# Reading an antibody interface on Veg protein

An arginine flanked by two more arginines is the landmark of this site on Veg protein from Bacillota. It sits on a β-strand, and the site extends across neighboring strands to helices and loops. Our binder is an antibody Fv. Every structure and every effect on binding described here is a computed prediction, not a measurement.

Target sequence: MAVEKHTTVEDIKHHLEENVGRKVFIRAHKGRRRYLETEGVLVQTYPKLFVVNLDQSNAVRRRSYTYADVLTENVEVTIDNQRVGFN

Starting design: VH: EVKLEESGGGLVQPGGSMKLSCAASGFTFVLAEMDWVRQSPEKGLEWVAEIENELNSPAIHYAESVKGRFTVSRDDSKSSVYLQMNSLRAEDTGIYYCSGFLFFYWGQGTLVTVSA VL: QVVLTQSPGIMSASPGEKVTITCSASSSLWNVYWFQQKPGTSPKLWIYSTSFLESGVPARFRGSGSGTSYSLTISRMEAEDAATYYCQQQDEYPFTFGGGTKLEIK

Predicted starting complex, target first:
Amino acid sequence: MAVEKHTTVEDIKHHLEENVGRKVFIRAHKGRRRYLETEGVLVQTYPKLFVVNLDQSNAVRRRSYTYADVLTENVEVTIDNQRVGFN
Amino acid sequence: EVKLEESGGGLVQPGGSMKLSCAASGFTFVLAEMDWVRQSPEKGLEWVAEIENELNSPAIHYAESVKGRFTVSRDDSKSSVYLQMNSLRAEDTGIYYCSGFLFFYWGQGTLVTVSA
Amino acid sequence: QVVLTQSPGIMSASPGEKVTITCSASSSLWNVYWFQQKPGTSPKLWIYSTSFLESGVPARFRGSGSGTSYSLTISRMEAEDAATYYCQQQDEYPFTFGGGTKLEIK
């Protein structure tokens, strides 16, 4: 039996909870081949979602994402060169 | 406990103006994107506007049907978001909901009636 | 903009019956979001990111789909499930909703 990625929403939530205040890289997908790619800071975690401050152009923009978005790879989060939800 | 409470709806004539307010409590308001969604029997649910929280200059998005006539704003010190509606038309009639944090939270709505 | 077409517009189901509501998108989406609304109340987020149930949603609900085709399924209809269900996309501004499916209990 092949072992596929078995990361859960709880695994992603736990990983992010331990890294509040850390620099993150975000790649957020929006339809086919459209995406936002930027760096920022992980500000806060909540039961279903987390909040980041993102550096976009000449502004800092505050955005929310769900842990489900990370699991489904709609958003990719990288901390210390390690992608959250991957090993 | 999260609460969103809209106010400011009522009857207004075509071409008139109205300002809606939404007061939030029970979460860290400055961290949340906030949206306005309206509902009418003819069109169902229709997203109207979103204001994101940029620390200096928030990103703001509008439905094409309201662009140029409606202005969304927020006051983080009062945990409130506002919708200024100008040049109102009959098709703007509906219940206006405040929603936040990726639509996880909704207020009860406030009725706006645009009628001669 | 992305157009979401729900089917059927209205349906009835007996208690215990399986219910399927569909949402078809005019372009490929990453995810779809489902809202439940009962008369006189605001919409409630019901299923987010296609398949994740919000807190308090009974396990008989299931969301599925990909690309342009999504569905909400109730394995066994209960009277309390009678409501209007809306799908929504959040891939592109303007965000858009489907026209709704009114689900009635027989």

Binder residues carry the prefix HC (heavy chain) or LC (light chain), and residues without a prefix belong to the target. Numbering runs sequentially along each chain and follows no antibody scheme. Each mutant is built on, and compared with, the best design so far, which we call the template.

## HC E33K

HC E33, in CDR-H1, lies against S64 and hydrogen-bonds to both its side chain and its backbone. We look first at a lysine here. The predicted call: it greatly reduces binding.

The mutant has no reliable bound structure, so we reason from the template. Glutamate accepts hydrogen bonds, whereas lysine's amino group donates them. The mutation probably breaks the pairing with S64 while bringing a positive charge toward R63.

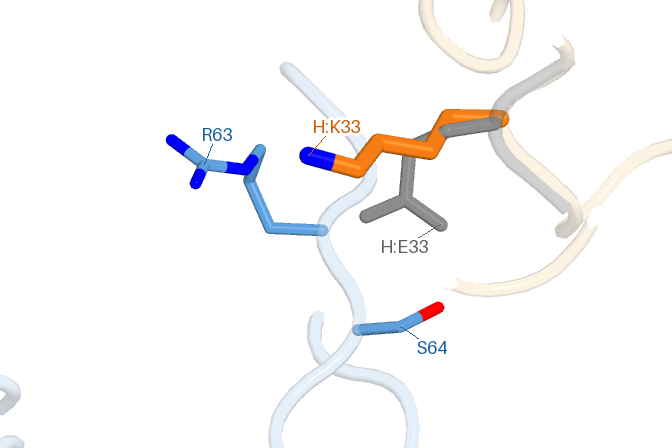
HC E33K laid onto the template's pose near R63 and S64, with the old side chain in gray, the new one in orange and target residues in blue. Only one of the repeated predictions is pictured each time, with dashes for its possible hydrogen bonds; the description keeps to bonds found in a majority of the models.

## HC F104D

HC F104, in CDR-H3, rests its ring against K48, L49 and T66. Our model estimates that an aspartate here sharply diminishes binding.

No trustworthy pose emerges. An acid near K48 may look attractive, but much of a lysine side chain is hydrocarbon. A short, charged aspartate probably cannot cover that surface, and is costly to remove from water.

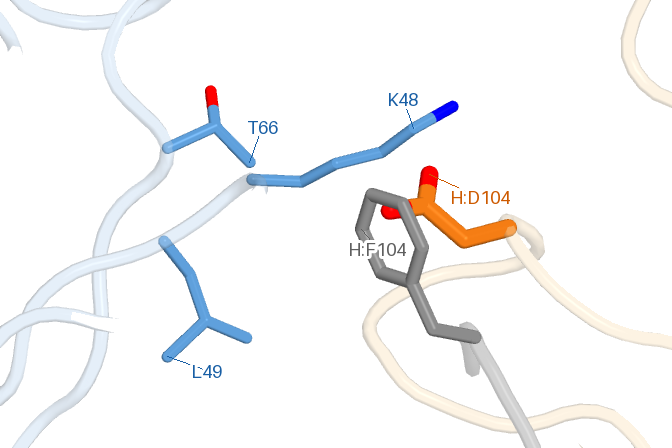
HC F104D with target K48, L49 and T66.

## HC L102M

HC L102, also in CDR-H3, sits against S64 and Y65. With methionine in its place, predicted binding is about flat versus the template, so leucine stays.

The methionine keeps these neighbors and also reaches T66. Either nonpolar side chain seems adequate, and methionine's greater flexibility may offset its extra reach. Notice that an added contact need not make a better design.

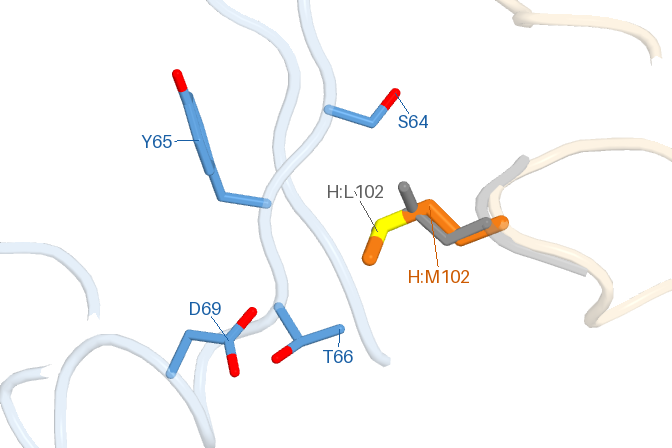
HC L102M with target S64, Y65, T66 and D69.

## LC Y48R

LC Y48 is a framework residue, yet it lies directly against T66 and A68. Against the template, an arginine here likely loses on binding, and by a wide margin.

The mutant cannot be placed on the target with confidence. Threonine and alanine offer a small, uncharged surface that suits a flat ring. Arginine probably covers it poorly, and nearby K48 may repel the new charge.

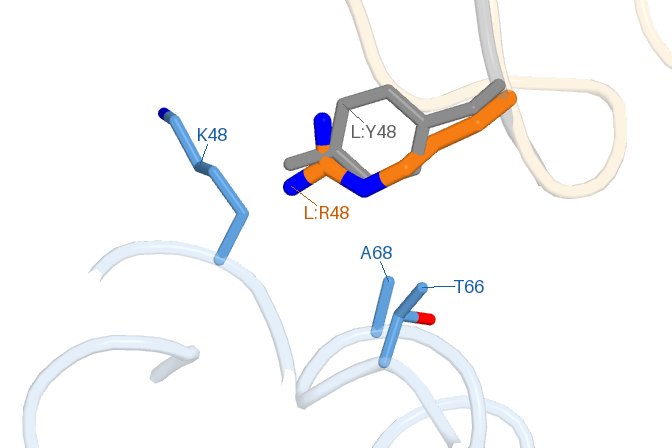
LC Y48R with target K48, T66 and A68.

## HC N53K

HC N53, in CDR-H2, forms a backbone-to-backbone hydrogen bond with R62. When it becomes lysine, predicted binding persists almost unchanged, and we keep the template.

The lysine lies along R62, which brings like charges close. Elsewhere, HC S57 gains a backbone hydrogen bond to R61, while HC V30 loses its own to R62 and HC F101 loses touch with V51. These gains and losses plausibly cancel.

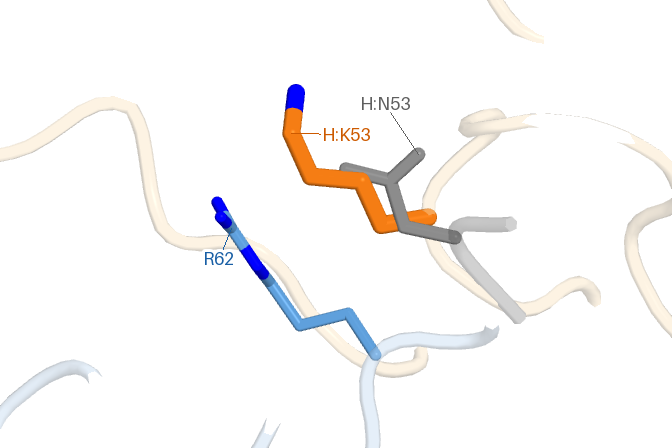
HC N53K beside target R62.

## HC L55H

HC L55, further along CDR-H2, touches V60, and their backbones share a hydrogen bond. Now consider histidine. The predicted call: it does next to nothing to binding, and the mutation is not carried forward.

Histidine gives up V60 and settles against R62. The V60 contacts therefore appear replaceable, at least when the new side chain finds another partner.

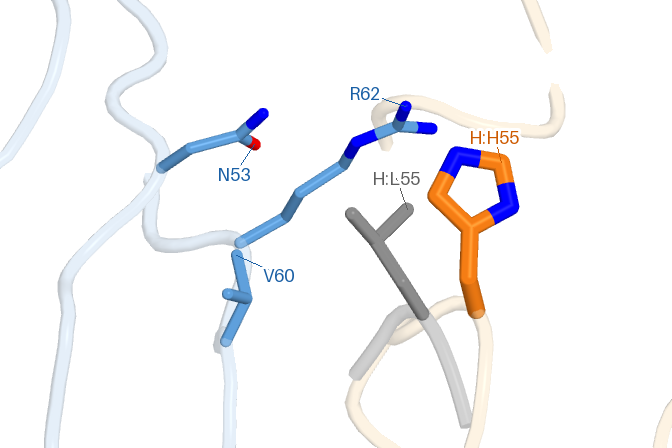
HC L55H with the target's N53, V60 and R62.

## HC F101Y

HC F101, in CDR-H3, nestles against a hydrophobic patch formed by Y46, L49 and V51. Tyrosine adds a hydroxyl to its ring. Our model estimates that this severely diminishes binding.

There is no dependable pose from which to read new contacts. The likely explanation is that the patch has no room for the hydroxyl, or buries it without a good hydrogen-bond partner. A substitution that is conservative in sequence can be drastic in a snug site.

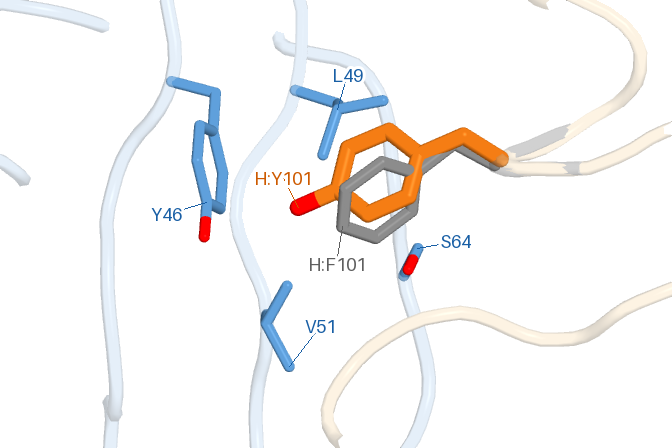
HC F101Y laid onto the template's pose, with target Y46, L49, V51 and S64.

## LC N31Q

LC N31, in CDR-L1, only grazes D69, T72 and N74. With glutamine in its place, predicted binding is up versus the template. This mutant becomes the new template.

The glutamine hydrogen-bonds to D69 and T72 and rests against N74. It carries the same amide as asparagine on a chain one methylene longer, so the gain probably comes from bringing suitable chemistry within reach of the target helix.

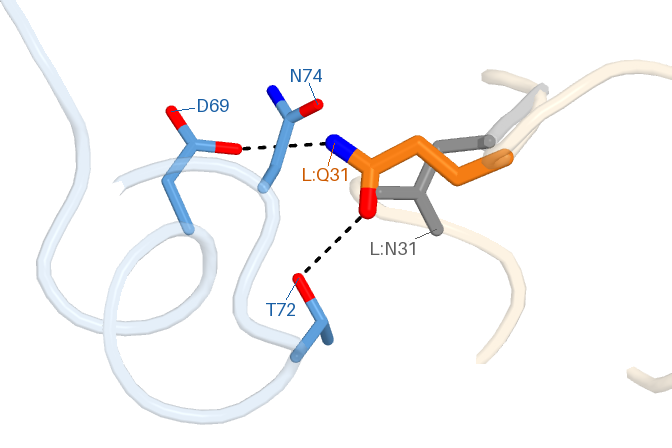
LC N31Q with target D69, T72 and N74.

## LC Y48R, with LC N31Q in place

In the updated template, framework residue LC Y48 still covers T66 and A68. Against this template too, arginine likely loses heavily on binding.

Again, no credible complex is found. The new hydrogen bonds from CDR-L1 apparently cannot make up for exchanging this ring for a flexible, charged side chain.

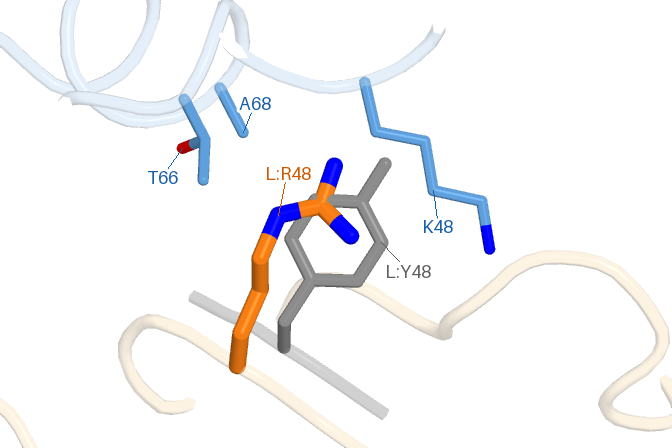
LC Y48R in the updated template, with target K48, T66 and A68.

## HC L55F

We return to HC L55, the CDR-H2 leucine that touches V60 and pairs with its backbone. When phenylalanine is introduced, binding is expected to weaken greatly.

No convincing pose results, so contacts cannot tell us why. Histidine is tolerated here, which means that neither a ring nor the loss of V60 is explanation enough. Perhaps the larger, wholly nonpolar phenylalanine fits neither leucine's place nor histidine's.

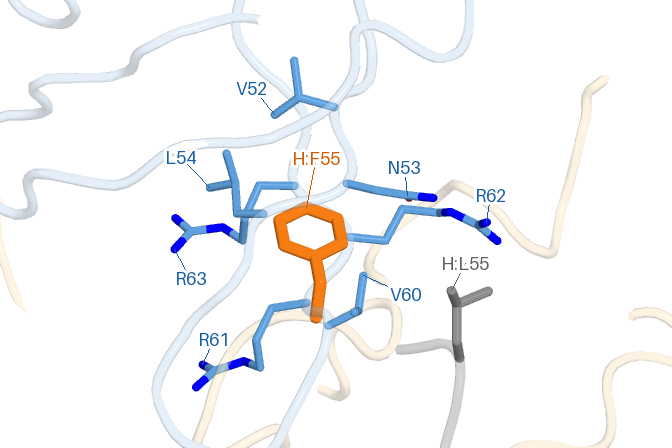
HC L55F laid onto the template's pose, with target residues including V52, V60, R61 and R62.

## LC Y48P

Next we put proline in place of LC Y48, the framework tyrosine over T66 and A68. The predicted call: it greatly reduces binding.

The bound arrangement is again uncertain. Proline lacks tyrosine's reach and may distort the backbone leading into CDR-L2. Since proline and arginine are so different yet fare alike, loss of the aromatic ring is the simplest shared cause.

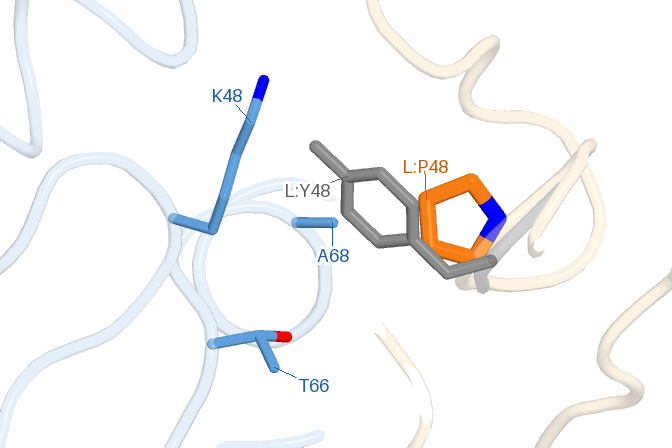
LC Y48P with target K48, T66 and A68.

## HC E54N

HC E54, in CDR-H2, lies against A59, V60 and R61 in the current template, without forming a salt bridge. Our model estimates that asparagine here boosts binding. The mutation joins LC N31Q in the template.

The asparagine makes no consistent contact with the target, so its own contacts do not explain the gain. Elsewhere, HC E33 acquires a salt bridge with R63, while HC N53 loses its backbone hydrogen bond with R62. The heavy chain may be settling into a position with better charge pairing.

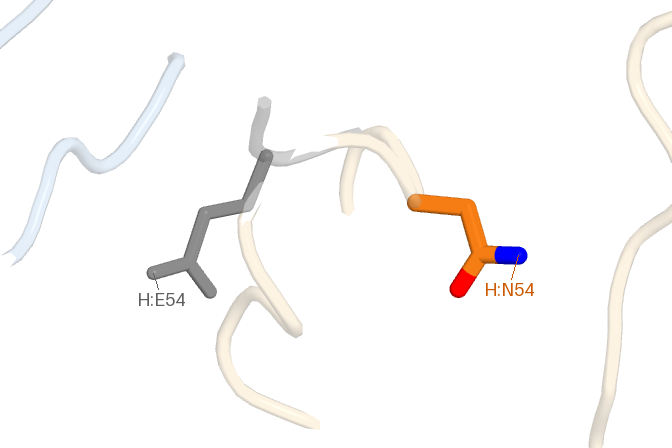
HC E54N, with the previous binder laid onto the new pose and no target residue close enough to be drawn.

## HC F104W

HC F104, in CDR-H3, now contacts K48 and T66. With tryptophan in its place, predicted binding is down versus the template.

Tryptophan touches the same residues, but neighboring HC L102 loses contact with Y65. The bulkier ring probably nudges the loop out of its best fit. The penalty is milder than for aspartate, which suggests that both nonpolar character and size matter.

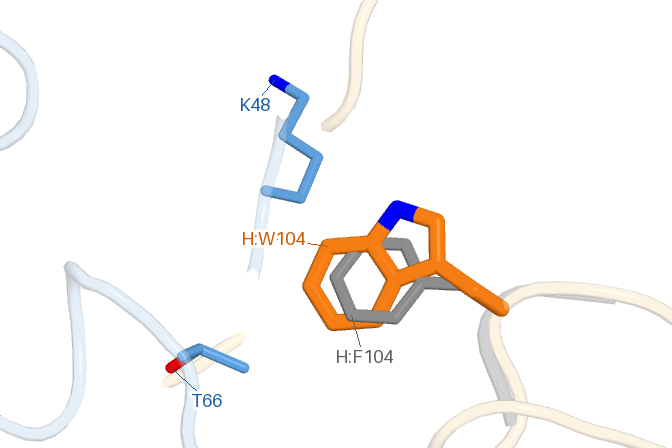
HC F104W with target K48 and T66.

## HC E33W

HC E33, in CDR-H1, now lies against R63 and S64, with a salt bridge to the arginine and hydrogen bonds to the serine. Against the template, tryptophan here likely loses on binding by a large margin.

The binder adopts a different pose, in which the tryptophan meets V43, V51 and R62. That packing apparently cannot replace the polar network. Together with the lysine mutant, this suggests that the carboxylate helps align the heavy chain on the target strand.

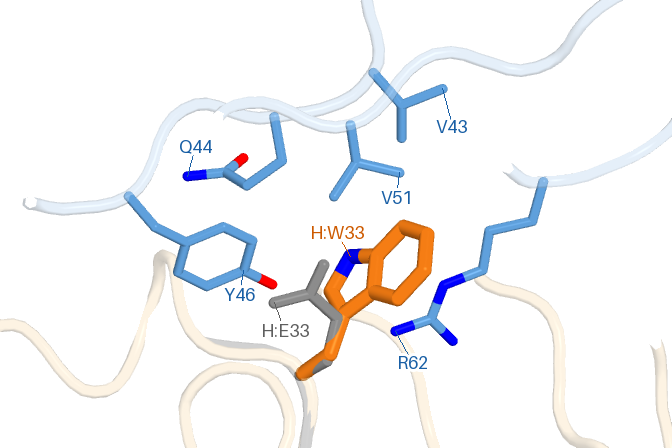
HC E33W, with the template laid onto the new pose, near target V43, Q44, Y46, V51 and R62.

## LC Q31V

LC Q31, in CDR-L1, hydrogen-bonds to D69 and T72 and leans on N74. When it becomes valine, binding is expected to weaken.

Valine only brushes T72 and N74, and its side chain cannot form hydrogen bonds. Asparagine has the amide without the length, and valine has neither. This position seems to reward the combination.

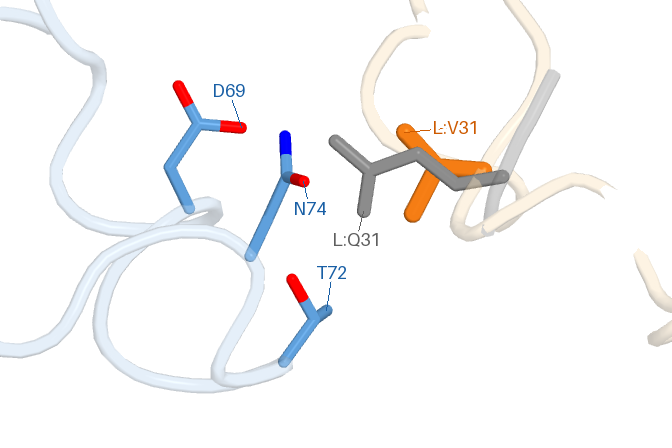
LC Q31V with target D69, T72 and N74.

## LC W30L

LC W30, in CDR-L1, spreads across H29, E73 and N74 and hydrogen-bonds to the backbone of T72. Consider a leucine here. The predicted call: it reduces binding.

Leucine touches H29, G31 and N74, but gives up E73 and the hydrogen bond. Next door, LC Q31 trades its bond to T72 and its packing against N74 for a hydrogen bond to N74. The indole probably supplies both a broad surface and a donor, and may help orient its neighbor.

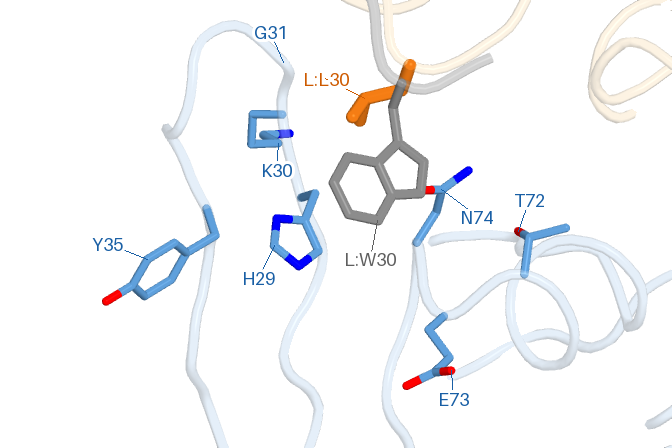
LC W30L with target residues including H29, G31, T72, E73 and N74.

## The resulting design: LC N31Q + HC E54N

The best design overall carries LC N31Q + HC E54N. It is predicted to bind far better than the starting design, and its interface is modelled with confidence.

Final design: VH: EVKLEESGGGLVQPGGSMKLSCAASGFTFVLAEMDWVRQSPEKGLEWVAEIENNLNSPAIHYAESVKGRFTVSRDDSKSSVYLQMNSLRAEDTGIYYCSGFLFFYWGQGTLVTVSA VL: QVVLTQSPGIMSASPGEKVTITCSASSSLWQVYWFQQKPGTSPKLWIYSTSFLESGVPARFRGSGSGTSYSLTISRMEAEDAATYYCQQQDEYPFTFGGGTKLEIK

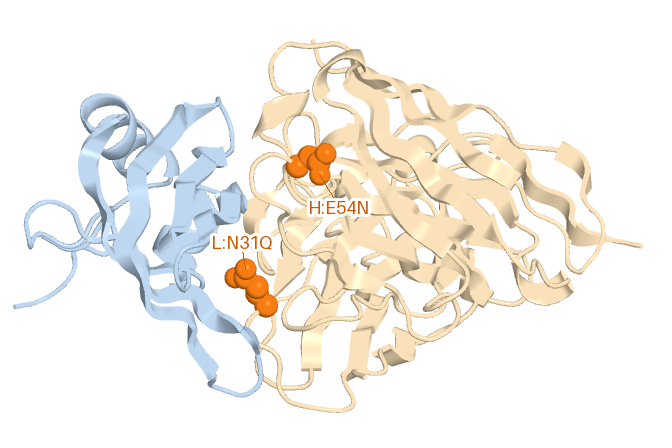
The whole final complex, with the target in pale blue, the binder in pale orange and the side chains that differ from the start as orange spheres.

## What this target wants from a binder

Along the arginine-rich strand, the predictions favor well-placed acids. HC E33 engages R63 and S64, HC E50 pairs with R63, and HC E52 pairs with R61 and R63, although only HC E33 is tested by mutation. Negative charge alone is not the rule, since neutral asparagine is preferred at HC position 54.

On the nonpolar surfaces, they favor closely fitted rings: HC F101 against Y46 and L49, HC F104 against K48 and T66, and LC Y48 against T66 and A68. Around T72 and N74, they favor the broad indole of LC W30 beside the long amide of LC Q31.

There is some latitude, as HC N53K, HC L55H and HC L102M each leave predicted binding about level. The predictions argue against lysine or tryptophan in place of HC E33, a hydroxyl on HC F101, charge or extra bulk at HC F104, and phenylalanine at HC position 55. On the light chain, they argue against removing the aromatic ring of LC Y48 or putting smaller aliphatic side chains at LC positions 30 and 31.